Mutating a minibinder against a bacterial DUF6916 domain-containing protein

Target, a bacterial DUF6916 domain-containing protein (possibly one domain of it): MVAKLHKQDFEPHLNEQFIVHSNEIGPVEMDLVKVSGQTTGKLESFSLLFCTAEGKAFRHNTCQVTHPAMGDFPLFLGPVDTGKTDGIYYEAVFNYIINNNKEG

Starting binder: MSKAEELLNKIVKEYPSYEALARAIYDKLLEDGDEEKAEEALELMYIALKENKKKNSSSFSIFSSVANTFGIKFADDDDPLSAFLQ

Predicted starting complex, target first:
Amino acid sequence: MVAKLHKQDFEPHLNEQFIVHSNEIGPVEMDLVKVSGQTTGKLESFSLLFCTAEGKAFRHNTCQVTHPAMGDFPLFLGPVDTGKTDGIYYEAVFNYIINNNKEG
Amino acid sequence: MSKAEELLNKIVKEYPSYEALARAIYDKLLEDGDEEKAEEALELMYIALKENKKKNSSSFSIFSSVANTFGIKFADDDDPLSAFLQ
């Protein structure tokens, strides 16, 4: 059984290193640099922003990600243009439907 | 017609440029035999598309959220987002 990932799972690990295993370019060390969240209408969402000094980019994909405390998990992430030149930035987005109609 | 198929048809009718992404999600989850998850994923996509009109969110953001929320993994040579963006 795969547990759902939530914003509070990532918040304690802000500015910590994650290893993203890209099939394209191999393992990439990334720092988690931002965790943001919002609730709109029917959605509870959050996003993760990672930064790497790795000079090669990889296209959006689901990659296995490793963190010492969080273990191994899949994460779909892709490059995002931040306007910054200090590294390559990747974003992962999560949305959960606000679940007040689960009984069908 | 299943509820997942009804949601797929609704997305295709109202957001025709997203048909390829919606079908890829539907087909992948149906391969696993999990029609309930397919329904949930397509409902999420539909709600996100409606919210996108308000916030001008990208197609990456919508696809990323479905993939991450439901743990969907596509093979490297079966990347519907790349096909969609091109």

All structures and binding effects described here were predicted by computation, not measured.

Round 1 combined S61→N/D76→N/L81→W. In the binder, S61 had grazed target V93, D76 had hydrogen-bonded to target N23 and N61, and L81 had rested on target H60 and F76. Introduced together, the mutations were neutral for predicted binding, and the starting design was retained. Binder N61 remained peripheral, N76 bonded only to target N61, and W81 found no lasting contact. Binder L85 moved against target H60, perhaps offsetting the lost packing.

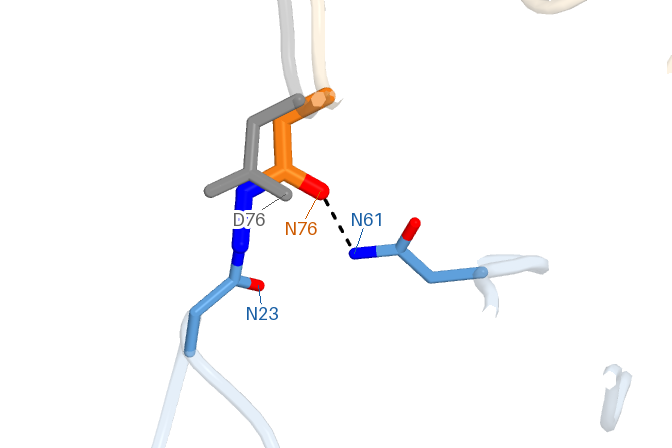
D76→N beside target N23 and N61, with the old side chain gray, the new one orange and target residues blue. Dashes in these pictures mark polar contacts in a single prediction; the discussion ignores those that don't recur across predictions.

Round 2 tried F63→I in binder helix 4, where the phenylalanine had packed against target F76. The predicted binding call was a gain, and this became the best design so far. I63 still met F76, while binder E51 and L85 picked up contacts with target T40 and H60. The smaller side chain may have let the binder seat better, although a few contacts elsewhere were lost.

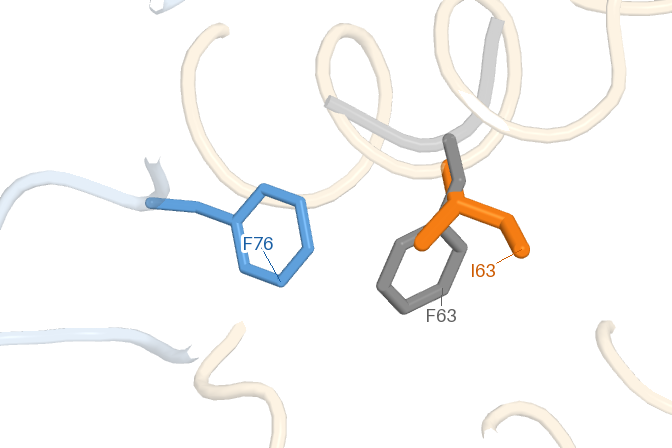
F63→I beside target F76.

Round 3 made E51→D in helix 3. The glutamate had hydrogen-bonded to target T40 and the backbone of K42. Modelled binding stayed put, and the mutation was not kept. The shorter D51 only brushed target T40 and L43, suggesting that those bonds were dispensable, at least while the negative charge remained.

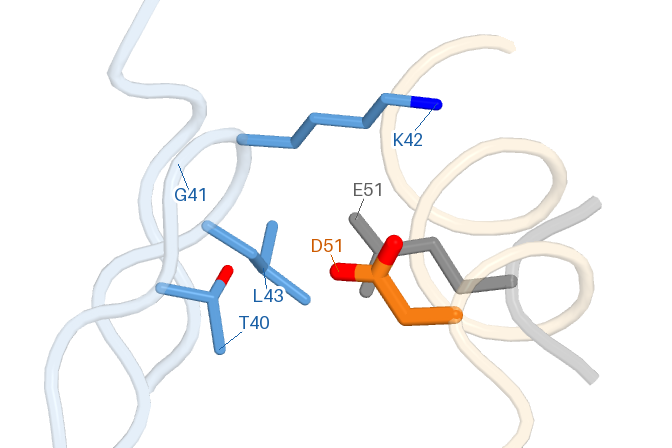
E51→D beside target T40, G41, K42 and L43.

Round 4 combined A48→I/F60→H/A75→S. Binder A48 and A75 had scarcely reached target L43 and N61, respectively, while F60 had lain against target H60, F76, G78 and E91. In this variant, predicted recognition improved over the best design so far, and all three were carried forward. I48 packed on target N95, the binder's new H60 hydrogen-bonded to target H60 and E91, and S75 stayed marginal. Added packing and polar pairing were both plausible causes, but this round could not separate them.

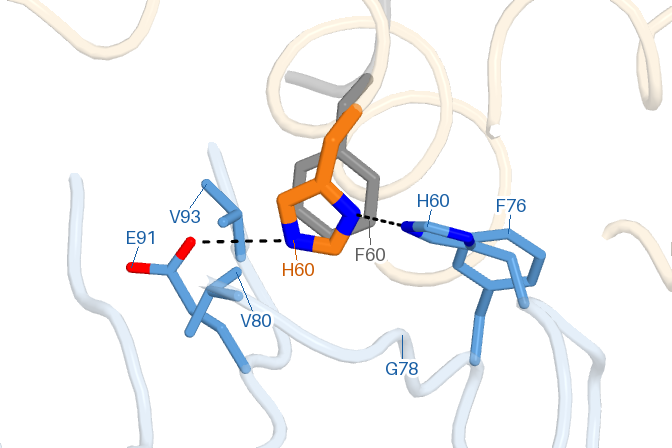
F60→H among target H60, F76, G78, E91 and V93.

Round 5 tested D76→N alone. This binder loop aspartate now sat close to the like charge of target E24. Computed binding improved, and the variant became the best design so far. N76 packed and hydrogen-bonded with target R59 and bonded to the backbone of target H60. Swapping an acid for its neutral amide probably relieved repulsion, a benefit that the companion mutations or different background may have hidden in round 1.

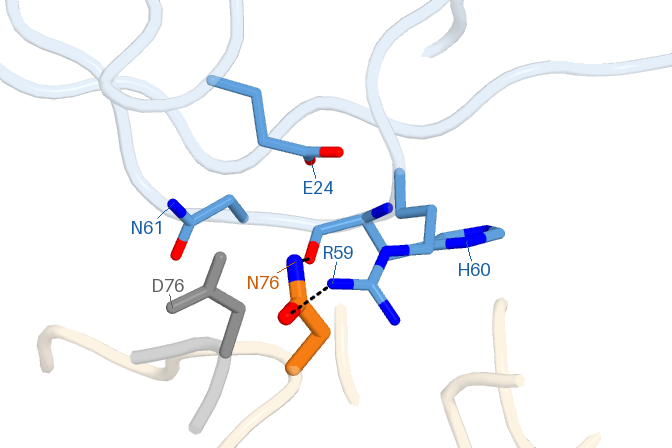
D76→N near target E24, R59, H60 and N61.

Round 6 made K73→D in the same loop, where the lysine had leaned on target T62. The mutation compromised predicted affinity and was dropped. D73 still touched T62, but binder N76 lost its hold on target R59 and a bond to the target H60 backbone. The charge reversal may have shifted the loop.

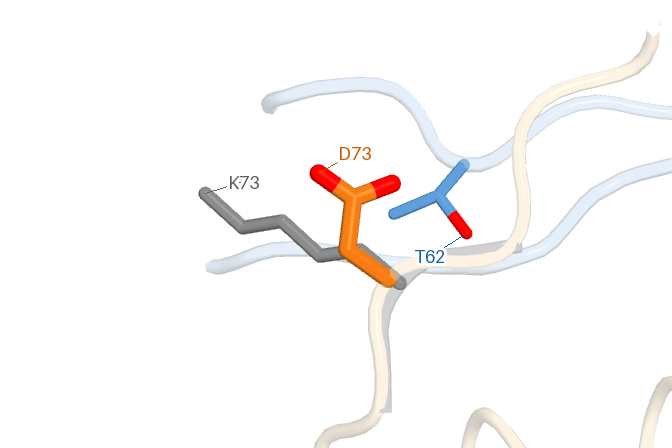
K73→D beside target T62.

Round 7 tried the reversion I63→F, replacing an isoleucine that packed on target F76. It was a large setback for predicted binding and was discarded. F63 also reached F76, but binder H60 parted from target H60, and binder E51 from target L43. As in round 2, the ring seemed to interfere with seating elsewhere.

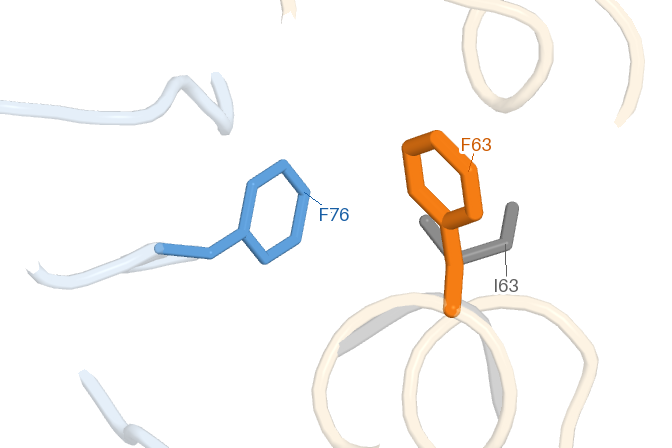
I63→F beside target F76.

Round 8 made E51→K. The binder glutamate had bonded to target T40 and lain along K42 and L43. The computed binding call was a heavy loss, so E51 stayed. K51 did little more than graze T40. Since aspartate had been tolerated with similarly sparse contact, the likelier problem was a positive charge near target K42.

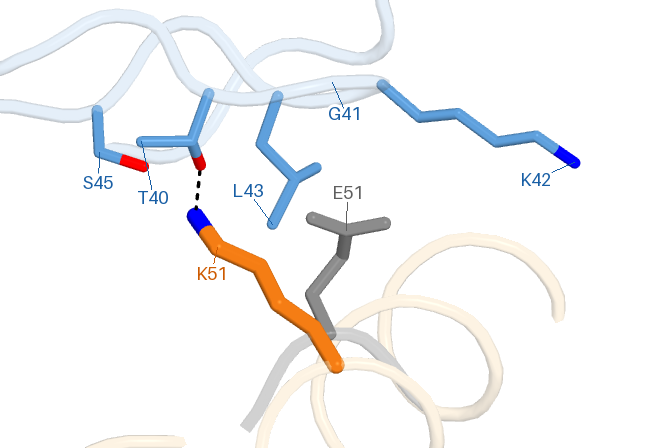
E51→K beside target T40, K42 and L43.

Round 9 tested L85→K near the binder's C-terminus, where leucine had covered target H60 and F76. Predicted binding went down sharply, and the mutation was rejected. K85 made no persistent contact, and binder L81 moving onto target H60 did not make up for it. This aromatic patch apparently preferred a hydrophobic partner to a charged one.

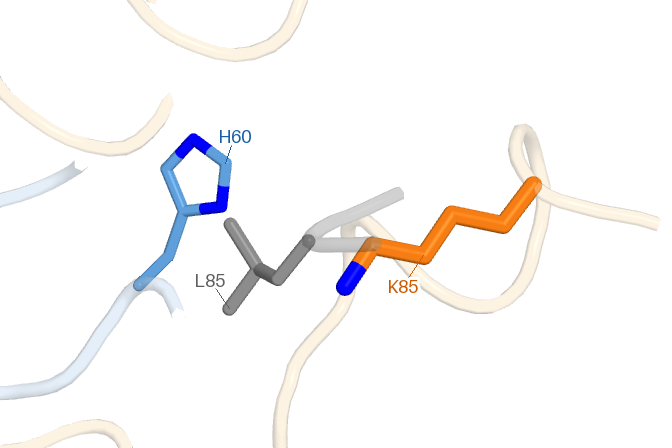
L85→K near target H60, with the old binder superimposed on the new pose.

Round 10 combined N56→G/K73→D/S82→R. Of the original binder residues, only K73 had held a steady contact, with target T62. Modelled recognition was poorer than in the best design so far, and none was kept. G56 stayed clear of the target, D73 hardly met T62, and R82 bonded to the target H60 backbone but approached positively charged R59. Binder F74 and N76 lost bonds to target T62 and R59. K73→D had been costly alone and might have sufficed to explain this result.

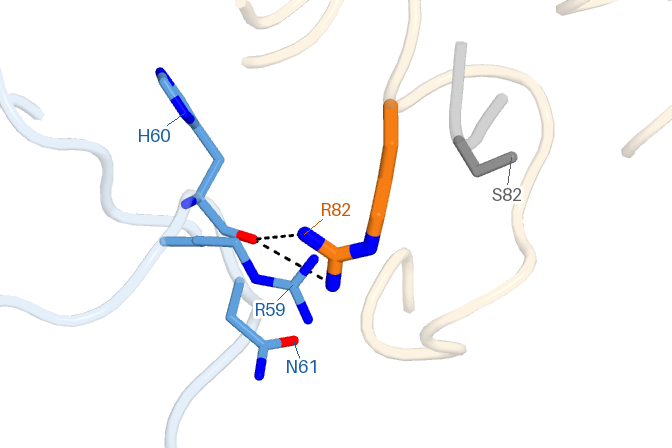
S82→R near target R59, H60 and N61.

Round 11 combined I48→L/E51→Y/H60→Q. Binder I48 had packed on target N95, E51 had engaged target T40, K42 and L43, and binder H60 had bonded to target H60. Predicted binding deteriorated, and the set was abandoned. L48 and Q60 preserved their predecessors' contacts, whereas Y51 retained only K42. Losing the acid was a reasonable suspect, though this variant did not isolate it.

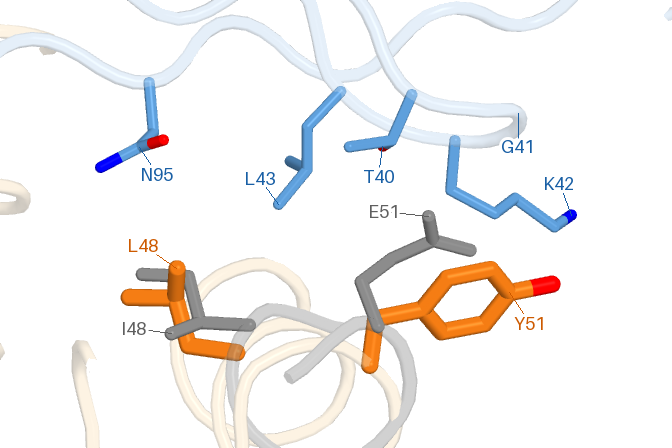
E51→Y and I48→L near target T40, K42, L43 and N95.

Round 12 tried I63→L, again replacing the binder isoleucine that rested on target F76. Predicted affinity was conserved, and I63 was retained. L63 made only glancing contact with F76, which suggested that avoiding the bulky ring mattered more here than close packing.

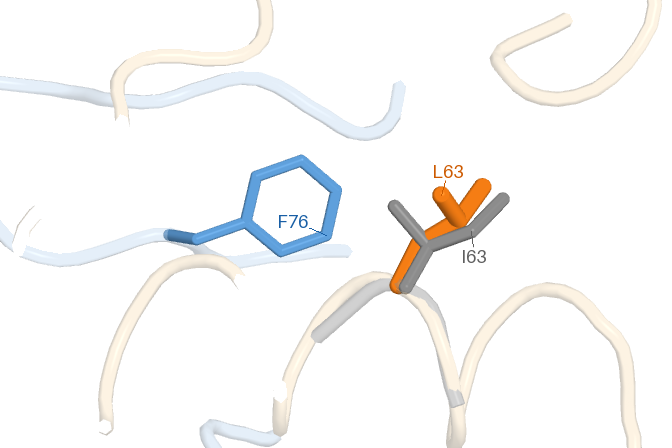
I63→L beside target F76.

Round 13 made T69→E in helix 4. The threonine had hydrogen-bonded to the backbone of target N95 and packed on N95 and Y96. This was a setback for computed binding and was not adopted. E69 formed a salt bridge with target K4 and still touched Y96, but the N95 bond vanished and the following binder loop rearranged its contacts. The new ion pair apparently could not repay those losses.

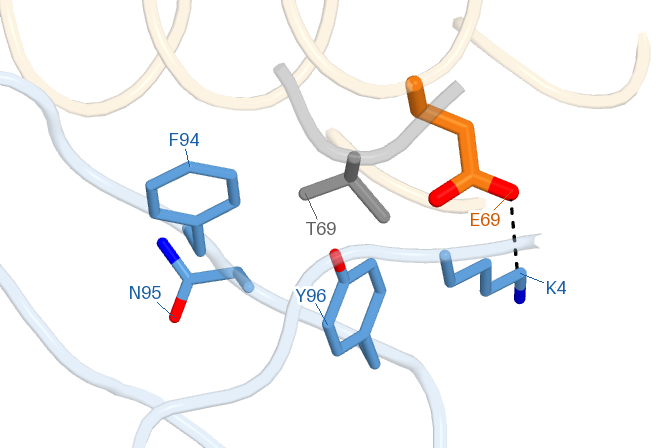
T69→E near target K4, F94, N95 and Y96.

Round 14 combined K73→D/D77→L/S82→R. Binder K73 had touched target T62, while D77 and S82 had lacked stable partners. The predicted binding call was no change, leaving the best design so far in place. D73 and R82 behaved much as in round 10, with R82 now also packing on target R59, and L77 made no regular contact. Removing the acid at 77 might have balanced the one added at 73, but the contacts did not settle this.

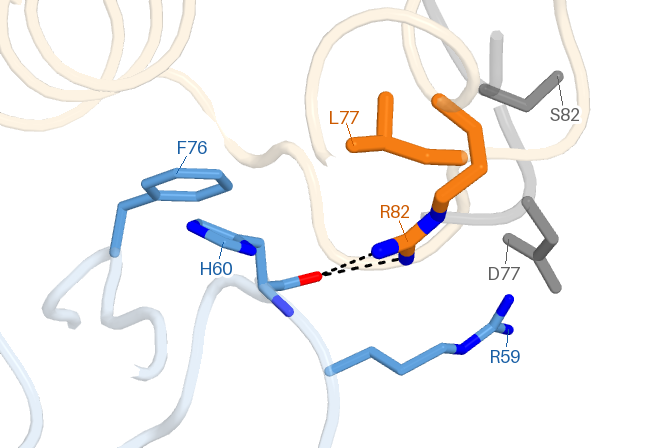
S82→R and D77→L near target R59, H60 and F76.

Round 15 tested the reversion I48→A in helix 3, where isoleucine had packed on target N95. Modelled binding dropped steeply, so I48 stayed. A48 merely skimmed target L43, and binder S65 lost a hydrogen bond to N95. Alanine was probably too small to fill this space, which also pointed to I48 as a contributor in round 4.

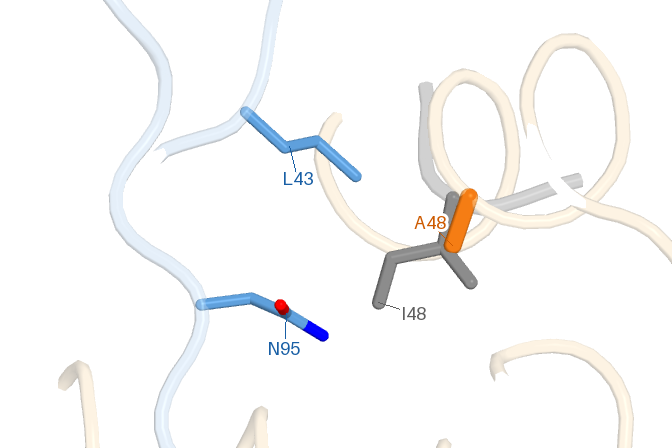
I48→A near target L43 and N95.

Round 16 made S65→I in helix 4. The serine had hydrogen-bonded to target N95, including its backbone. Predicted recognition was weaker than in the best design so far, and the serine was kept. I65 packed on target V93 and N95 but had no hydroxyl to offer, and it may have crowded binder I48, which lost its N95 contact.

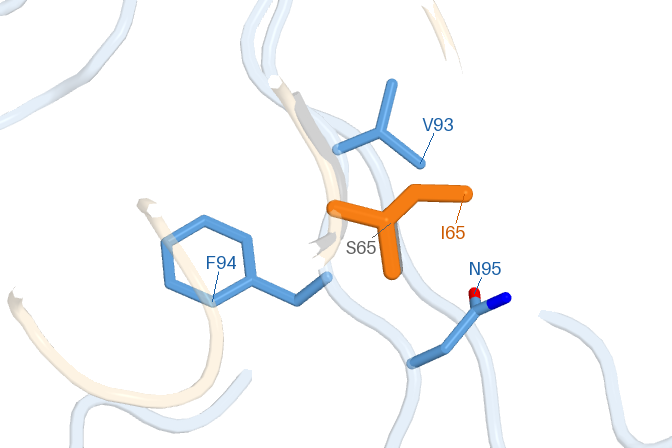
S65→I beside target V93, F94 and N95.

Round 17 tried S64→D. This binder serine had nestled against target F76 and V93 and bonded to the V93 backbone. Computed binding deteriorated greatly, and the mutation was discarded. D64 kept the packing but lost the bond and sat near target E91. A charge placed against hydrophobic residues and beside another acid was probably doubly costly.

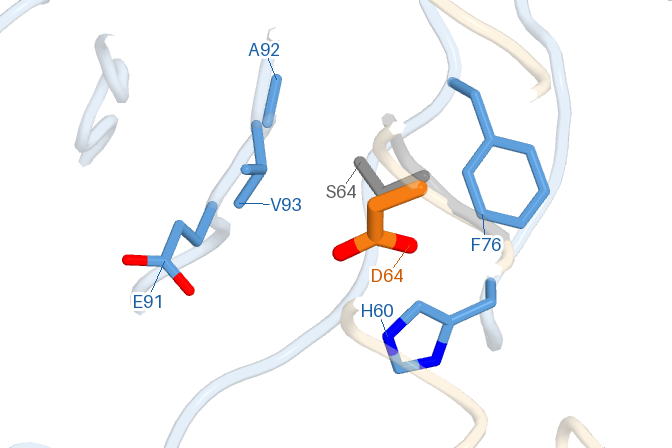
S64→D among target F76, E91 and V93.

Round 18 made N76→A. The binder asparagine had bonded to target R59 and the backbone of target H60. Expected affinity was preserved, and N76 remained. A76 kept the R59 packing and the backbone-to-backbone bond, while binder D77 formed a salt bridge with R59. That bridge may have compensated, but the result also suggested that round 5 owed more to removing a charge than to adding side-chain bonds.

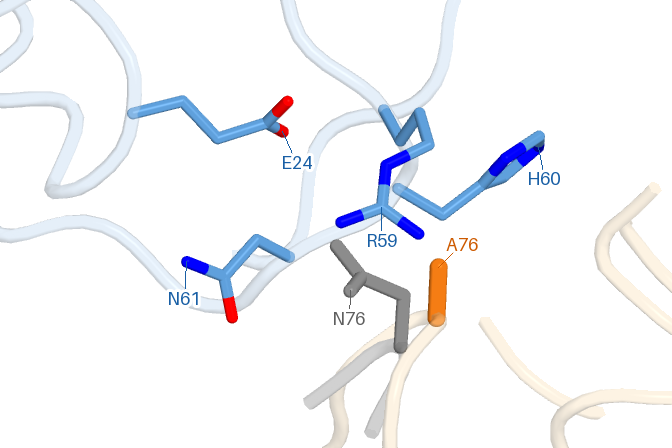
N76→A near target E24, R59, H60 and N61.

Round 19 tested N68→W in helix 4. The asparagine had hydrogen-bonded to the backbones of target F76 and V93 and packed on F76 and F94. The mutation was a major setback for predicted binding and was rejected. W68 spread across target V2, L5, P74, L75, F94 and Y96 and bonded to the P74 backbone, but both original bonds disappeared, as did binder T69's bond to target N95. The broad ring likely displaced a well-fitted polar network.

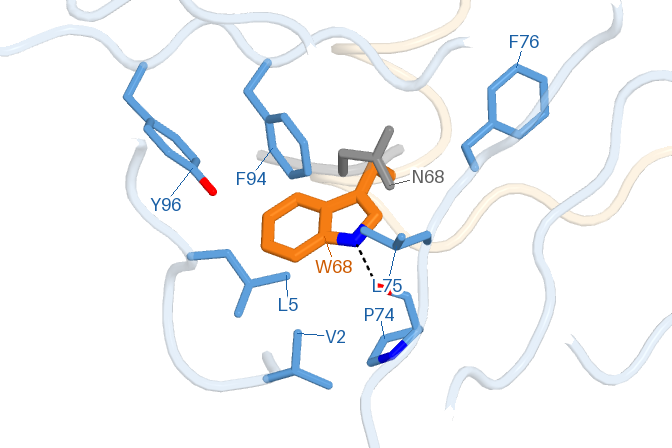
N68→W among target V2, L5, P74, L75, F94 and Y96.

The best design overall was that of round 5, carrying A48→I/F60→H/F63→I/A75→S/D76→N. It was predicted to bind far better than the starting design, with a confidently modelled interface.

Final binder: MSKAEELLNKIVKEYPSYEALARAIYDKLLEDGDEEKAEEALELMYIILKENKKKNSSSHSIISSVANTFGIKFSNDDDPLSAFLQ

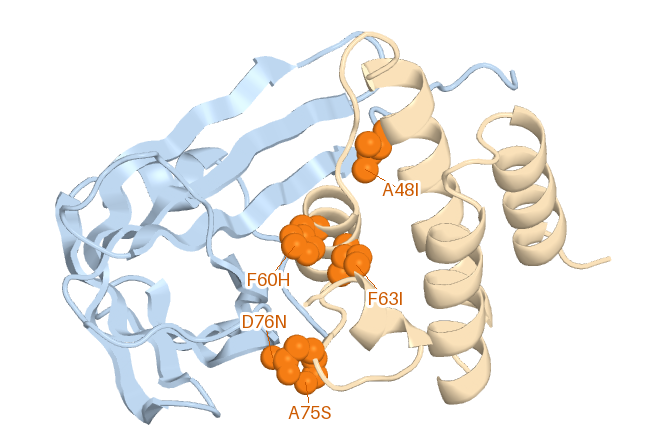
The final complex, with the target pale blue, the binder pale orange and side chains that differ from the start as orange spheres.

The predictions favored a binder whose helix 4 met the target strands at F76 and V93 to Y96 with compact polar side chains. Binder S64, S65, N68 and T69 each hydrogen-bonded to the target backbone, and every larger replacement tried lowered predicted binding, even when it added packing or a salt bridge.

Around that core, the models preferred moderate hydrophobic bulk: isoleucine rather than alanine at binder 48, isoleucine or leucine rather than phenylalanine at 63, and leucine rather than lysine at 85. Binder L44 and I47 also packed on target I97 but went untested, and the separate benefits of binder H60 and S75 remained unresolved.

For charge, the predictions favored an acid at binder 51 near target K42, a neutral residue at 76 near target E24, and keeping binder K73. They argued against lysine at binder 51, acids at 64, 69 and 76, and any bulk that displaced the backbone hydrogen bonds.